# Minibinder substitutions against a Nocardia VapC toxin

The target is a VapC family ribonuclease from Nocardia, the toxin of a toxin-antitoxin system. Its site spans the strand segments around Thr8 and Tyr91, helical surfaces bearing Tyr17, Val43 and Ile78, and the loop around Pro108.

Target sequence: MTQPELTTLFWPVLQSYLRIVTHPTICASPLPIATAQQAVEAVLASPSIRVVAEGENFWRCYRQVGGGRGNEVPDAVIVALMLEHGVSTIYSRDRDFRKYPAISVRDPFAD

The starting design was a 72-residue minibinder with two strands followed by two helices.

Starting binder sequence: MSEEERLEKVAKEINVFGEKFVFIAPRNAKLFKANVSLFFDTLEKYTGKKIFDELFEEVEKFAEKVEKEEEQ

This is the structural model for those sequences.
Amino acid sequence: MTQPELTTLFWPVLQSYLRIVTHPTICASPLPIATAQQAVEAVLASPSIRVVAEGENFWRCYRQVGGGRGNEVPDAVIVALMLEHGVSTIYSRDRDFRKYPAISVRDPFAD
Amino acid sequence: MSEEERLEKVAKEINVFGEKFVFIAPRNAKLFKANVSLFFDTLEKYTGKKIFDELFEEVEKFAEKVEKEEEQ
């Protein structure tokens, strides 16, 4: 019997968490770095959460996506990670994902 | 809910203070909310309530919209 379904997230999610909670202008009282790192360690230690990073096929997927320029690169990385892990649909209102034909973009709030 | 719907995995992007939080979770709204909530509940001990109150509200709004669409 396999494990129950896990919450899977990409490493960039933890990167975004770290940036936000330690940021001097986003947060009125930013966390100390050690506290933010303890939070990340708690996520990594959770048996119900799987954090995945770029694997051995990541670069091939990134090239296949066509890459991105400048501020587009983080989105292209997300799409490459999706492809590497067999996910082809993203629910997002960010129109920047629509430029990647390898995925289907759906509006989570569309009627 | 069908077994296919429970097994279908999609990405969901939530924008939090200009950062994209992308999760891989079942399409079903309750299961998606549970998976995302687990991540943020794990962090809540360290992070403080204000940041996560706004994010939890957005997750709740998303789940409600998806549930309404599934009922129709």
């Amino acid at each position: 019997m396999t494990q129950p379904e896990l919450t899977t997230l990409f490493w960039p999610v933890l990167q975004s968490y770290l940036r936000i909670v330690t940021h001097p202008t986003i947060c009125a009282s930013p966390l100390p770095i050690a506290t933010a790192q303890q939070a990340v360690e708690a996520v990594l230690a959770s048996p119900s959460i799987r954090v995945v990073a770029e694997g051995e096929n990541f670069w091939r997927c990134y090239r296949q996506v066509g890459g991105g320029r400048g501020n587009e690169v983080p989105d292209a990385v997300i799409v490459a990670l999706m492809l590497e892990h067999g996910v082809s649909t993203i629910y997002s209102r960010d129109r920047d994902f629509r430029k990647y034909p390898a995925i289907s973009v759906r509006d989570p709030f569309a009627d | 809910m069908s077994e296919e719907e429970r097994l279908e995995k999609v990405a969901k992007e939530i924008n939090v203070f200009g950062e994209k939080f992308v999760f891989i979770a079942p399409r079903n709204a309750k299961l998606f909310k549970a998976n995302v909530s687990l991540f943020f509940d794990t962090l809540e001990k360290y992070t403080g309530k204000k940041i996560f109150d706004e994010l939890f509200e957005e997750v709740e709004k998303f789940a409600e919209k998806v549930e309404k669409e599934e009922e129709q």

All structures here were computed, and every outcome reflects a prediction rather than a measured affinity. Each variant was compared with the parent, the best design up to that point. Substitutions were always in the binder, and target residues are identified as such.

## Variant 1

Asparagine in place of Ala11 and tyrosine in place of Phe39 gave a large predicted loss. No reliable pose emerged. In the parent, Ala11 touched target Met82 and Ile90, while Phe39 lay against target Leu9, Val13, Leu14 and Val43. Polar groups may have been poorly accommodated in either greasy setting.

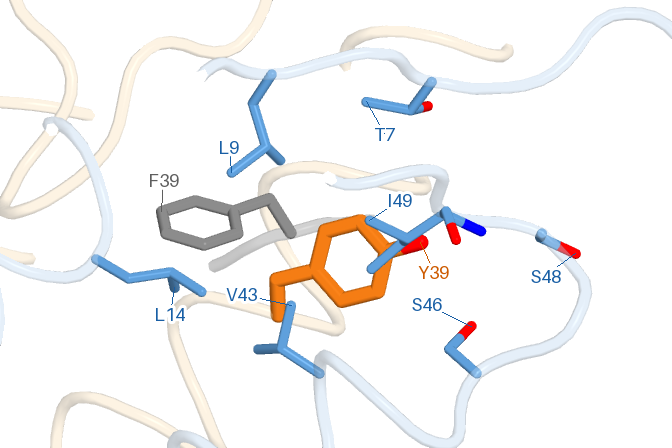
Tyrosine in place of Phe39, overlaid on the parent's pose near target Leu9, Leu14 and Val43, with the old side chain gray, the new orange and target residues blue. In every panel, a dashed line is a polar contact in that particular model; the text counts only contacts that most of the models share.

## Variant 2

With phenylalanine in place of Ile24 and lysine in place of Pro26, predicted affinity fell sharply. Ile24 had made a backbone hydrogen bond to target Thr8 and touched target Phe10 and Val87; Pro26 had met target Glu5. The variant could not be placed confidently, leaving the cause open.

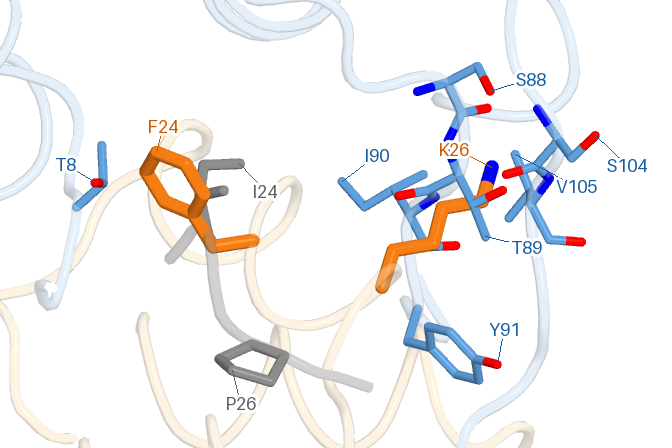
Phenylalanine in place of Ile24 and lysine in place of Pro26, overlaid on the parent's pose, with target Thr8, Thr89 and Tyr91.

## Variant 3

Isoleucine in place of Thr42 and serine in place of Thr47 were together predicted to be neutral. Ile42 kept threonine's packing against target Ala42 and Val43, while Ser47 lost the hydrogen bond to target Tyr17. A better hydrophobic match may have offset that loss. The parent was retained.

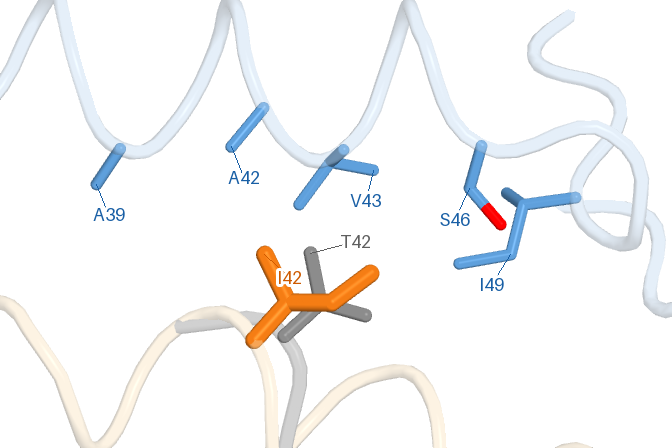
Isoleucine in place of Thr42, beside target Ala42 and Val43.

## Variant 4

The variant with leucine in place of Ile14 and isoleucine in place of Thr42 underperformed in silico. Its pose was uncertain. Since variant 3 had tolerated Ile42, suspicion fell on Leu14. Ile14 had no stable target contact, but its beta-branched side chain may have supported the binder's first strand.

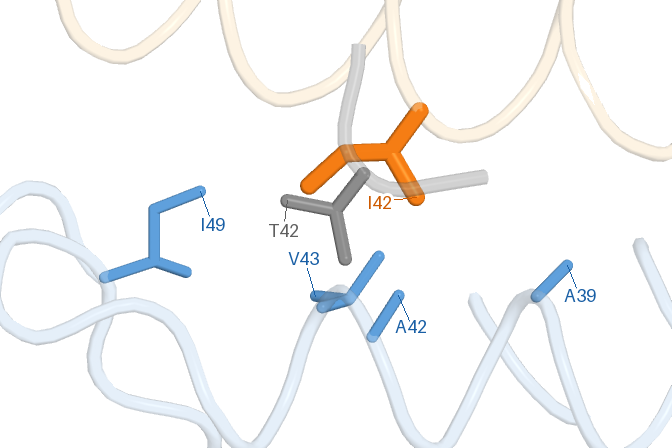
Isoleucine in place of Thr42, with target Ala39, Ala42 and Val43.

## Variant 5

Leucine in place of Glu13 and isoleucine in place of Val16 were predicted to be strongly deleterious. No dependable pose was found. Glu13 had packed against target Ile90 and Phe97 and hydrogen-bonded to target Ser92, whereas Val16 only grazed target Ile20. These contacts did not reveal which substitution was responsible.

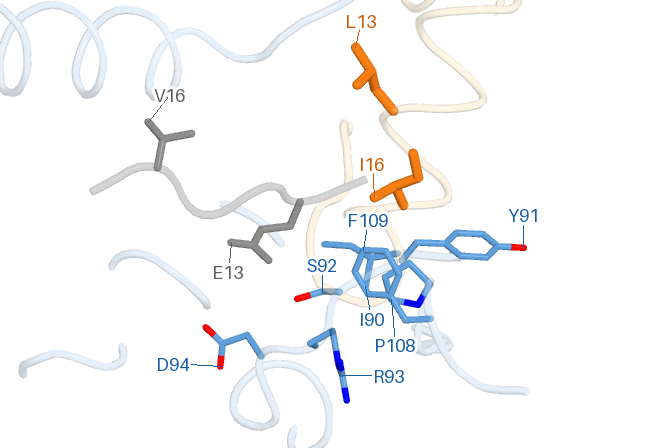
Leucine in place of Glu13 and isoleucine in place of Val16, overlaid on the parent's pose, with target Ile90, Tyr91 and Ser92.

## Variant 6

Valine in place of both Lys12 and Glu13, with isoleucine in place of Thr42, produced a predicted gain. Binder Val13 gave up the hydrogen bond to target Ser92 but kept its backbone pairing with target Tyr91 and packing against target Ile90 and Phe97. Val12 still touched target Tyr91, and Ile42's contacts matched threonine's. Valine favors strands more than leucine does, which might explain the contrast with variant 5. This became the parent.

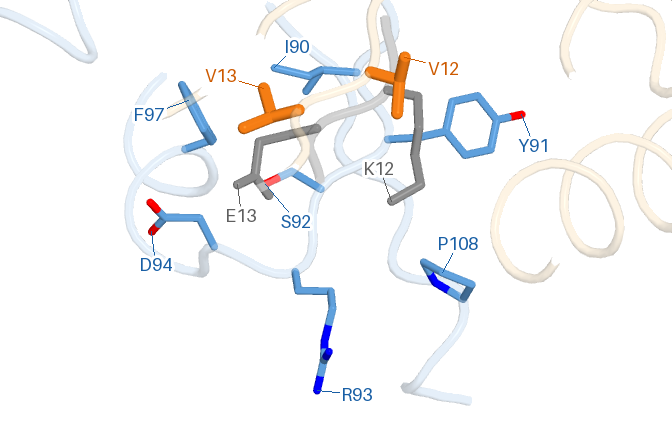
Valine in place of Lys12 and Glu13, near target Ile90, Tyr91 and Phe97.

## Variant 7

Predicted affinity rose with leucine in place of Lys65 and isoleucine in place of Val66. Both positions, on the second helix, continued to touch target Tyr91. Leu65 also kept target Pro108 and reached target Arg106, where removing lysine's positive charge plausibly eased repulsion. Both substitutions were carried forward.

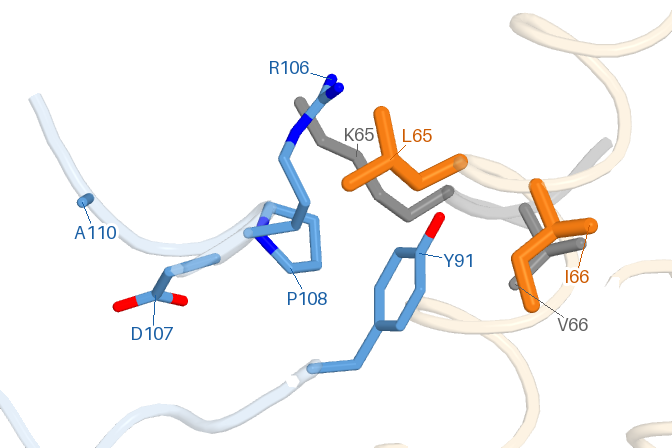
Leucine in place of Lys65 and isoleucine in place of Val66, beside target Tyr91, Arg106 and Pro108.

## Variant 8

Threonine in place of Leu7, with tyrosine in place of each of Phe21, Ile24 and Leu65, gave a predicted loss. Tyr24 added hydrogen bonds to the target backbone at Leu81 and Met82. However, Tyr21 lost packing against target Tyr17 and Ile20, and Tyr65 no longer reached target Arg106. Position 7 stayed out of contact. New hydrogen bonds apparently did not repay the lost packing.

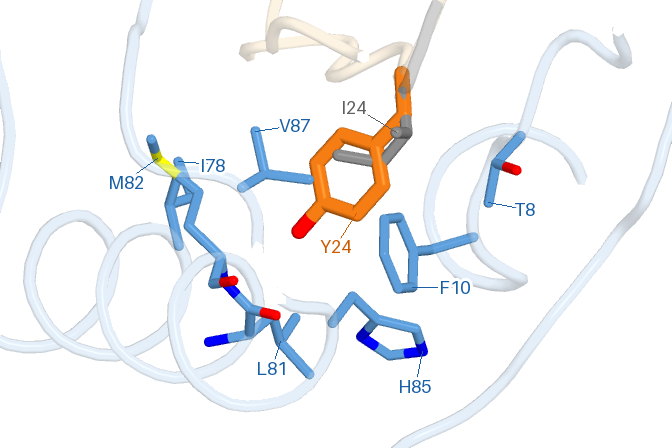
Tyrosine in place of Ile24, among target Phe10, Leu81, Met82 and His85.

## Variant 9

A variant carrying arginine in place of Leu7, alanine in place of Phe17, leucine in place of Val22 and serine in place of Thr47 outperformed the parent in silico. Leu22 kept target Phe10 and Ile78 and extended to target Leu81, perhaps filling that hydrophobic pocket better. Ala17 lost target Ile26, Ser47 preserved the hydrogen bond to target Tyr17, and Arg7 made no lasting contact. All four entered the new parent.

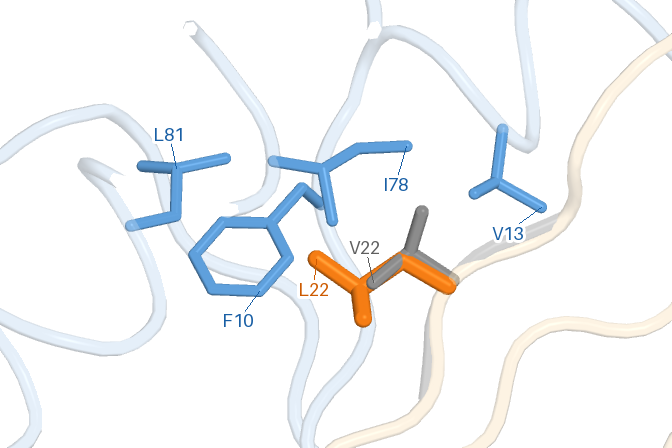
Leucine in place of Val22, with target Phe10, Ile78 and Leu81.

## Variant 10

Valine in place of Glu19 and lysine in place of Glu58 were expected to hurt considerably. Val19 could not reproduce glutamate's hydrogen bond to target Ser16 or salt bridge with target Arg19. Lys58 lost contact with target Arg93, possibly through charge repulsion, and barely reached target Phe109.

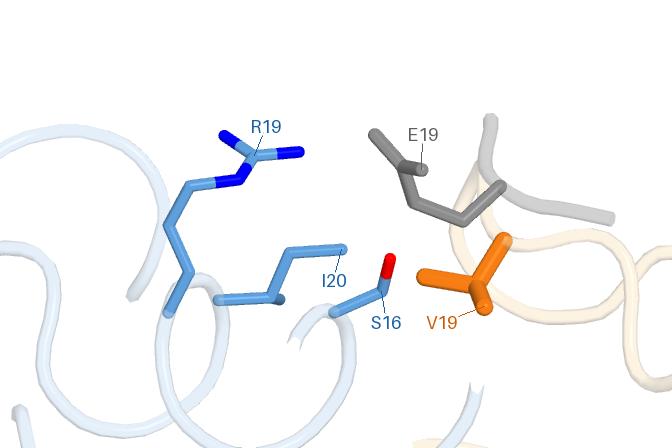
Valine in place of Glu19, near target Ser16, Arg19 and Ile20.

## Variant 11

Predicted affinity was essentially unchanged by valine in place of Ala11, phenylalanine in place of Leu22 and valine in place of Pro26. Val11 and Val26 kept their predecessors' contacts, and Phe22 additionally touched target Val13. The pocket seemed to accept a larger hydrophobe without evident benefit, and the parent stood.

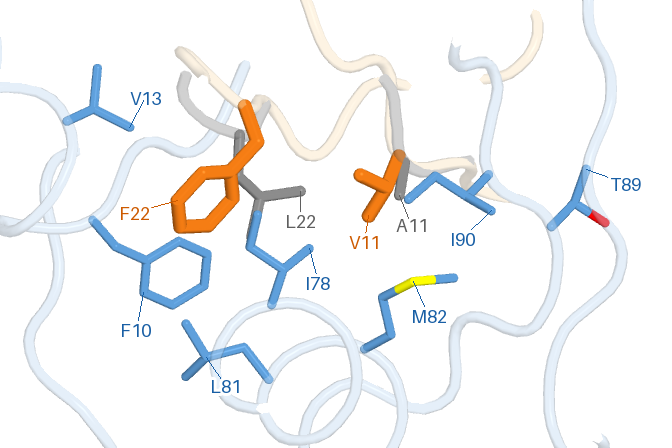
Phenylalanine in place of Leu22 and valine in place of Ala11, with target Phe10, Leu81, Met82 and Ile90.

## Variant 12

A large predicted loss followed from leucine in place of Val16, tyrosine in place of Lys20, arginine in place of Pro26 and methionine in place of Phe39. The pose shifted. Tyr20 replaced salt bridges to target Asp75 and Asp94 with hydrogen bonds, and Met39 lost target Leu9 and Leu14. Leu16 and Arg26 scarcely met the target. Lost charge pairing was one plausible cause.

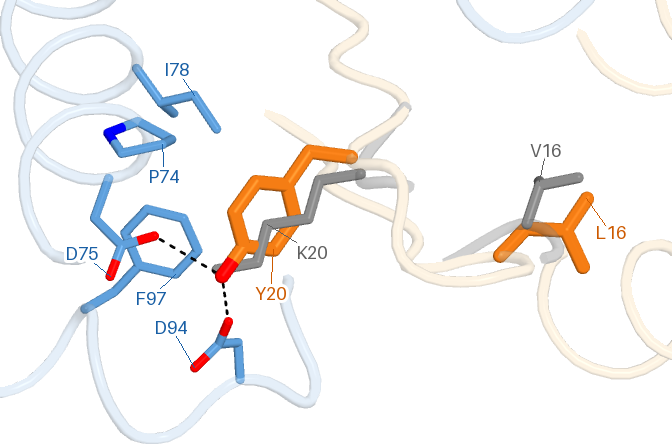
Tyrosine in place of Lys20 and leucine in place of Val16, with target Asp75, Ile78 and Asp94.

## Variant 13

Lysine in place of Arg7, asparagine in place of Pro26 and leucine in place of Phe62 made no clear difference in silico. Asn26 hydrogen-bonded to target Glu5, and Lys7 stayed clear of the target. Leu62 lost target Ser92 but still covered target Tyr91 and Pro108, apparently well enough. None was adopted.

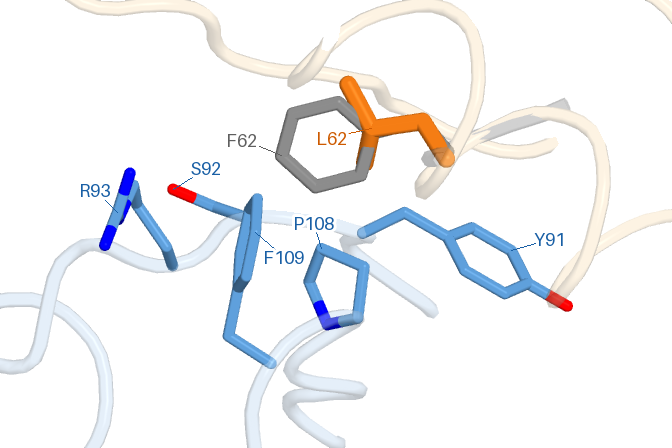
Leucine in place of Phe62, beside target Tyr91, Ser92 and Pro108.

## Variant 14

Tyrosine in place of Glu19, valine in place of Phe39 and glutamine in place of Glu58 were predicted to be neutral overall. Tyr19 hydrogen-bonded to target Arg19, perhaps compensating for the salt bridge. Val39 retained only target Ile49, and Gln58 merely brushed target Arg93 and Phe109. The contacts did not explain why so much lost packing was tolerated. The parent remained.

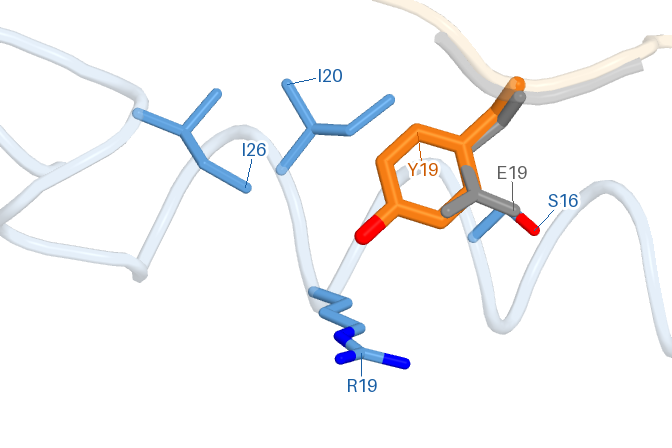
Tyrosine in place of Glu19, against target Ser16, Arg19 and Ile20.

## Variant 15

With alanine in place of Lys9, valine in place of Ile42 and lysine in place of Glu58, the design underperformed badly in silico. Ala9 removed a positive charge near target Arg50, and Val42 kept isoleucine's partners. Lys58 lost both target Arg93 and Phe109. Its recurrence from variant 10 suggested, without proving, that positive charge was unwelcome there.

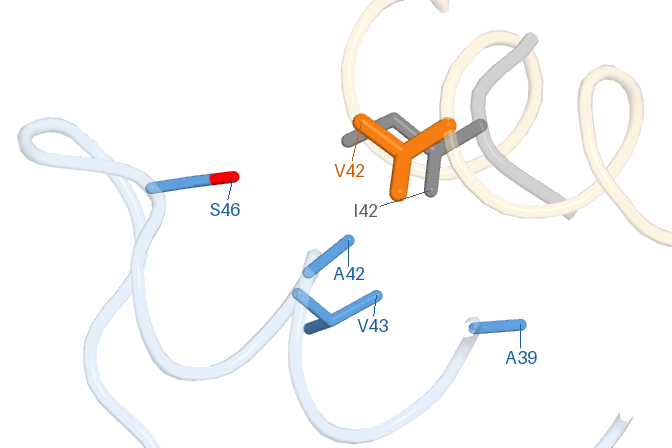
Valine in place of Ile42, beside target Ala42 and Val43.

## Variant 16

Isoleucine in place of Leu31, lysine in place of Phe56 and threonine in place of Glu58 were predicted to be beneficial. Ile31 gained contact with target Glu5, while Thr58 kept target Phe109 but released target Arg93. Position 56 remained off the interface. Nearby, binder Lys49 engaged target Cys27 and the backbone of target Ser29. No single cause stood out, and all three were carried forward.

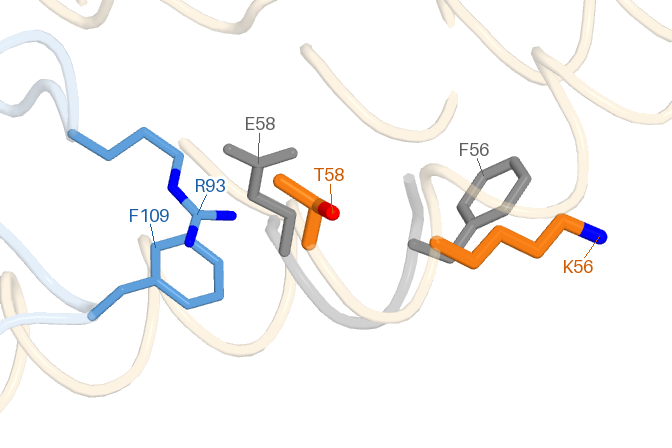
Threonine in place of Glu58 and lysine in place of Phe56, with target Arg93 and Phe109.

## Variant 17

Predicted affinity fell steeply with glutamate in place of Ile42, methionine in place of Phe52 and tyrosine in place of Lys61. Glu42 abandoned target Ala42 and Val43, a nonpolar patch ill suited to a charge. Met52 lost target Tyr17 and Val21. Tyr61 added contact with target Pro108, evidently too little to compensate.

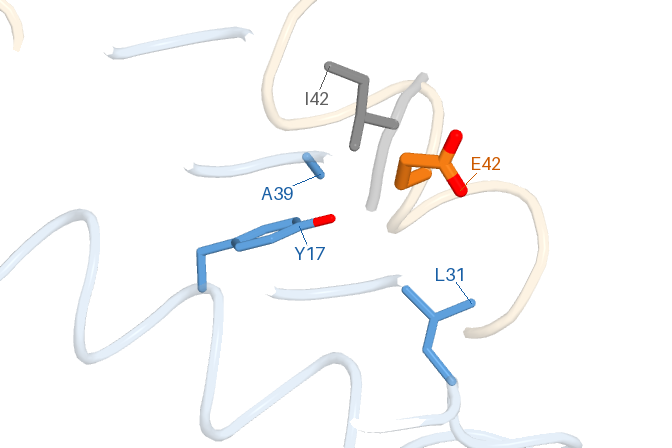
Glutamate in place of Ile42, with the parent overlaid on the new pose, near target Tyr17, Leu31 and Ala39.

## Variant 18

Lysine in place of Glu4, histidine in place of Leu22, alanine in place of Ser47 and leucine in place of Phe62 brought a large predicted loss. His22 put a polar ring in the hydrophobic pocket and lost target Leu81. Ala47 could not hydrogen-bond to target Tyr17, Lys4 left target Glu5, and Leu62 lost target Ser92 and Phe109. Earlier neutral variants had tolerated Leu62 and the missing hydrogen bond, making His22 a likelier cause.

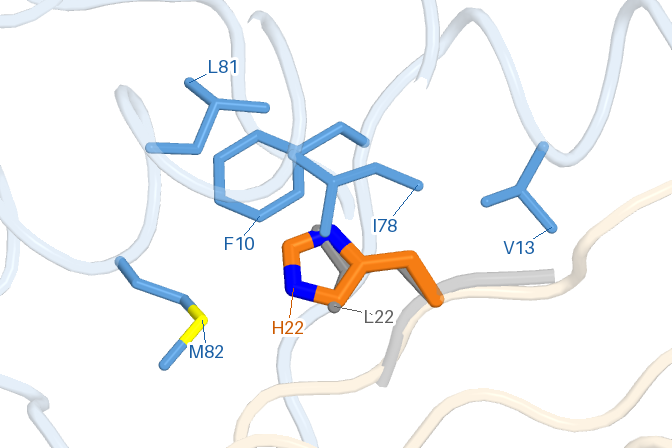
Histidine in place of Leu22, among target Phe10, Ile78 and Leu81.

## Variant 19

Histidine in place of Phe21, asparagine in place of Leu22 and lysine in place of Glu69 were expected to hurt severely. His21 lost target Ser16 and Ile20, and Asn22 lost target Leu81. Lys69 forfeited a hydrogen bond to target Tyr91 and a salt bridge with target Arg106. Weaker hydrophobic packing and the reversed charge could both have contributed.

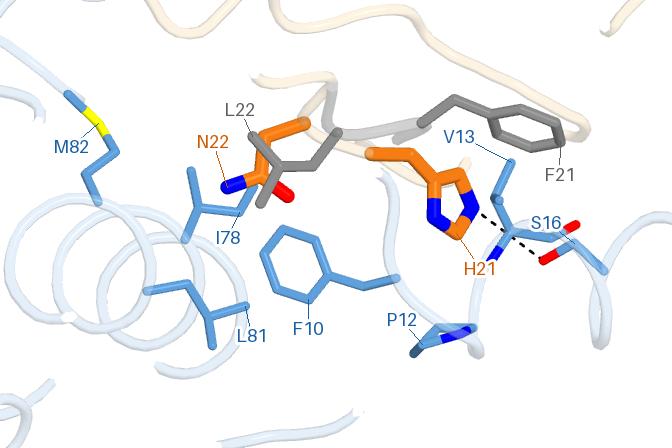
Asparagine in place of Leu22 and histidine in place of Phe21, with target Phe10, Val13, Ser16 and Leu81.

## The final design

Variant 16 was the best overall, combining its own substitutions with those of variants 6, 7 and 9. It far outperformed the starting design in silico, with a confidently modelled interface.

Final binder sequence: MSEEERREKVAVVINVAGEKFLFIAPRNAKIFKANVSLFFDILEKYSGKKIFDELKETVEKFAELIEKEEEQ

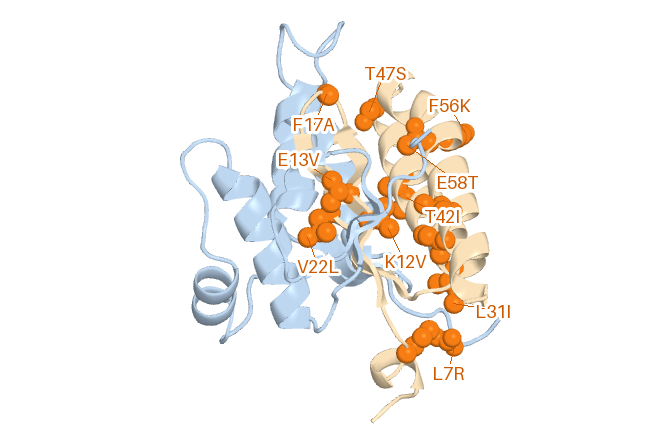
The final complex, with the target pale blue, the binder pale orange and side chains differing from the start as orange spheres.

## What the predictions favor

Substitutions always came in groups, so individual preferences remain inferences. The predictions favored binder strands pairing with the target backbone, through positions 11 and 13 at target Thr89 and Tyr91, and position 24 at target Thr8. Suitable side chains were alanine or valine at 11, valine at 12 and 13, phenylalanine at 21 and isoleucine at 24. The pocket formed by target Phe10, Ile78 and Leu81 suited leucine or phenylalanine at 22.

On the helices, the favored arrangement put Ile42 against target Ala42 and Val43, Phe52 against target Tyr17, and hydrophobes at 62, 65 and 66 around target Tyr91. Phe39 packed broadly, although valine was tolerated.

Polar groups were favored where they had partners: binder Lys20 with target Asp75 and Asp94, binder Glu69 with target Arg106, and glutamate or tyrosine at 19 with target Arg19.

The predictions argued against polar side chains at binder positions 11, 21 and 22, glutamate at 42, tyrosine or methionine at 39, and lysine at 58 or 69. Added hydrogen bonds were no assurance of a predicted gain when packing or salt bridges were lost.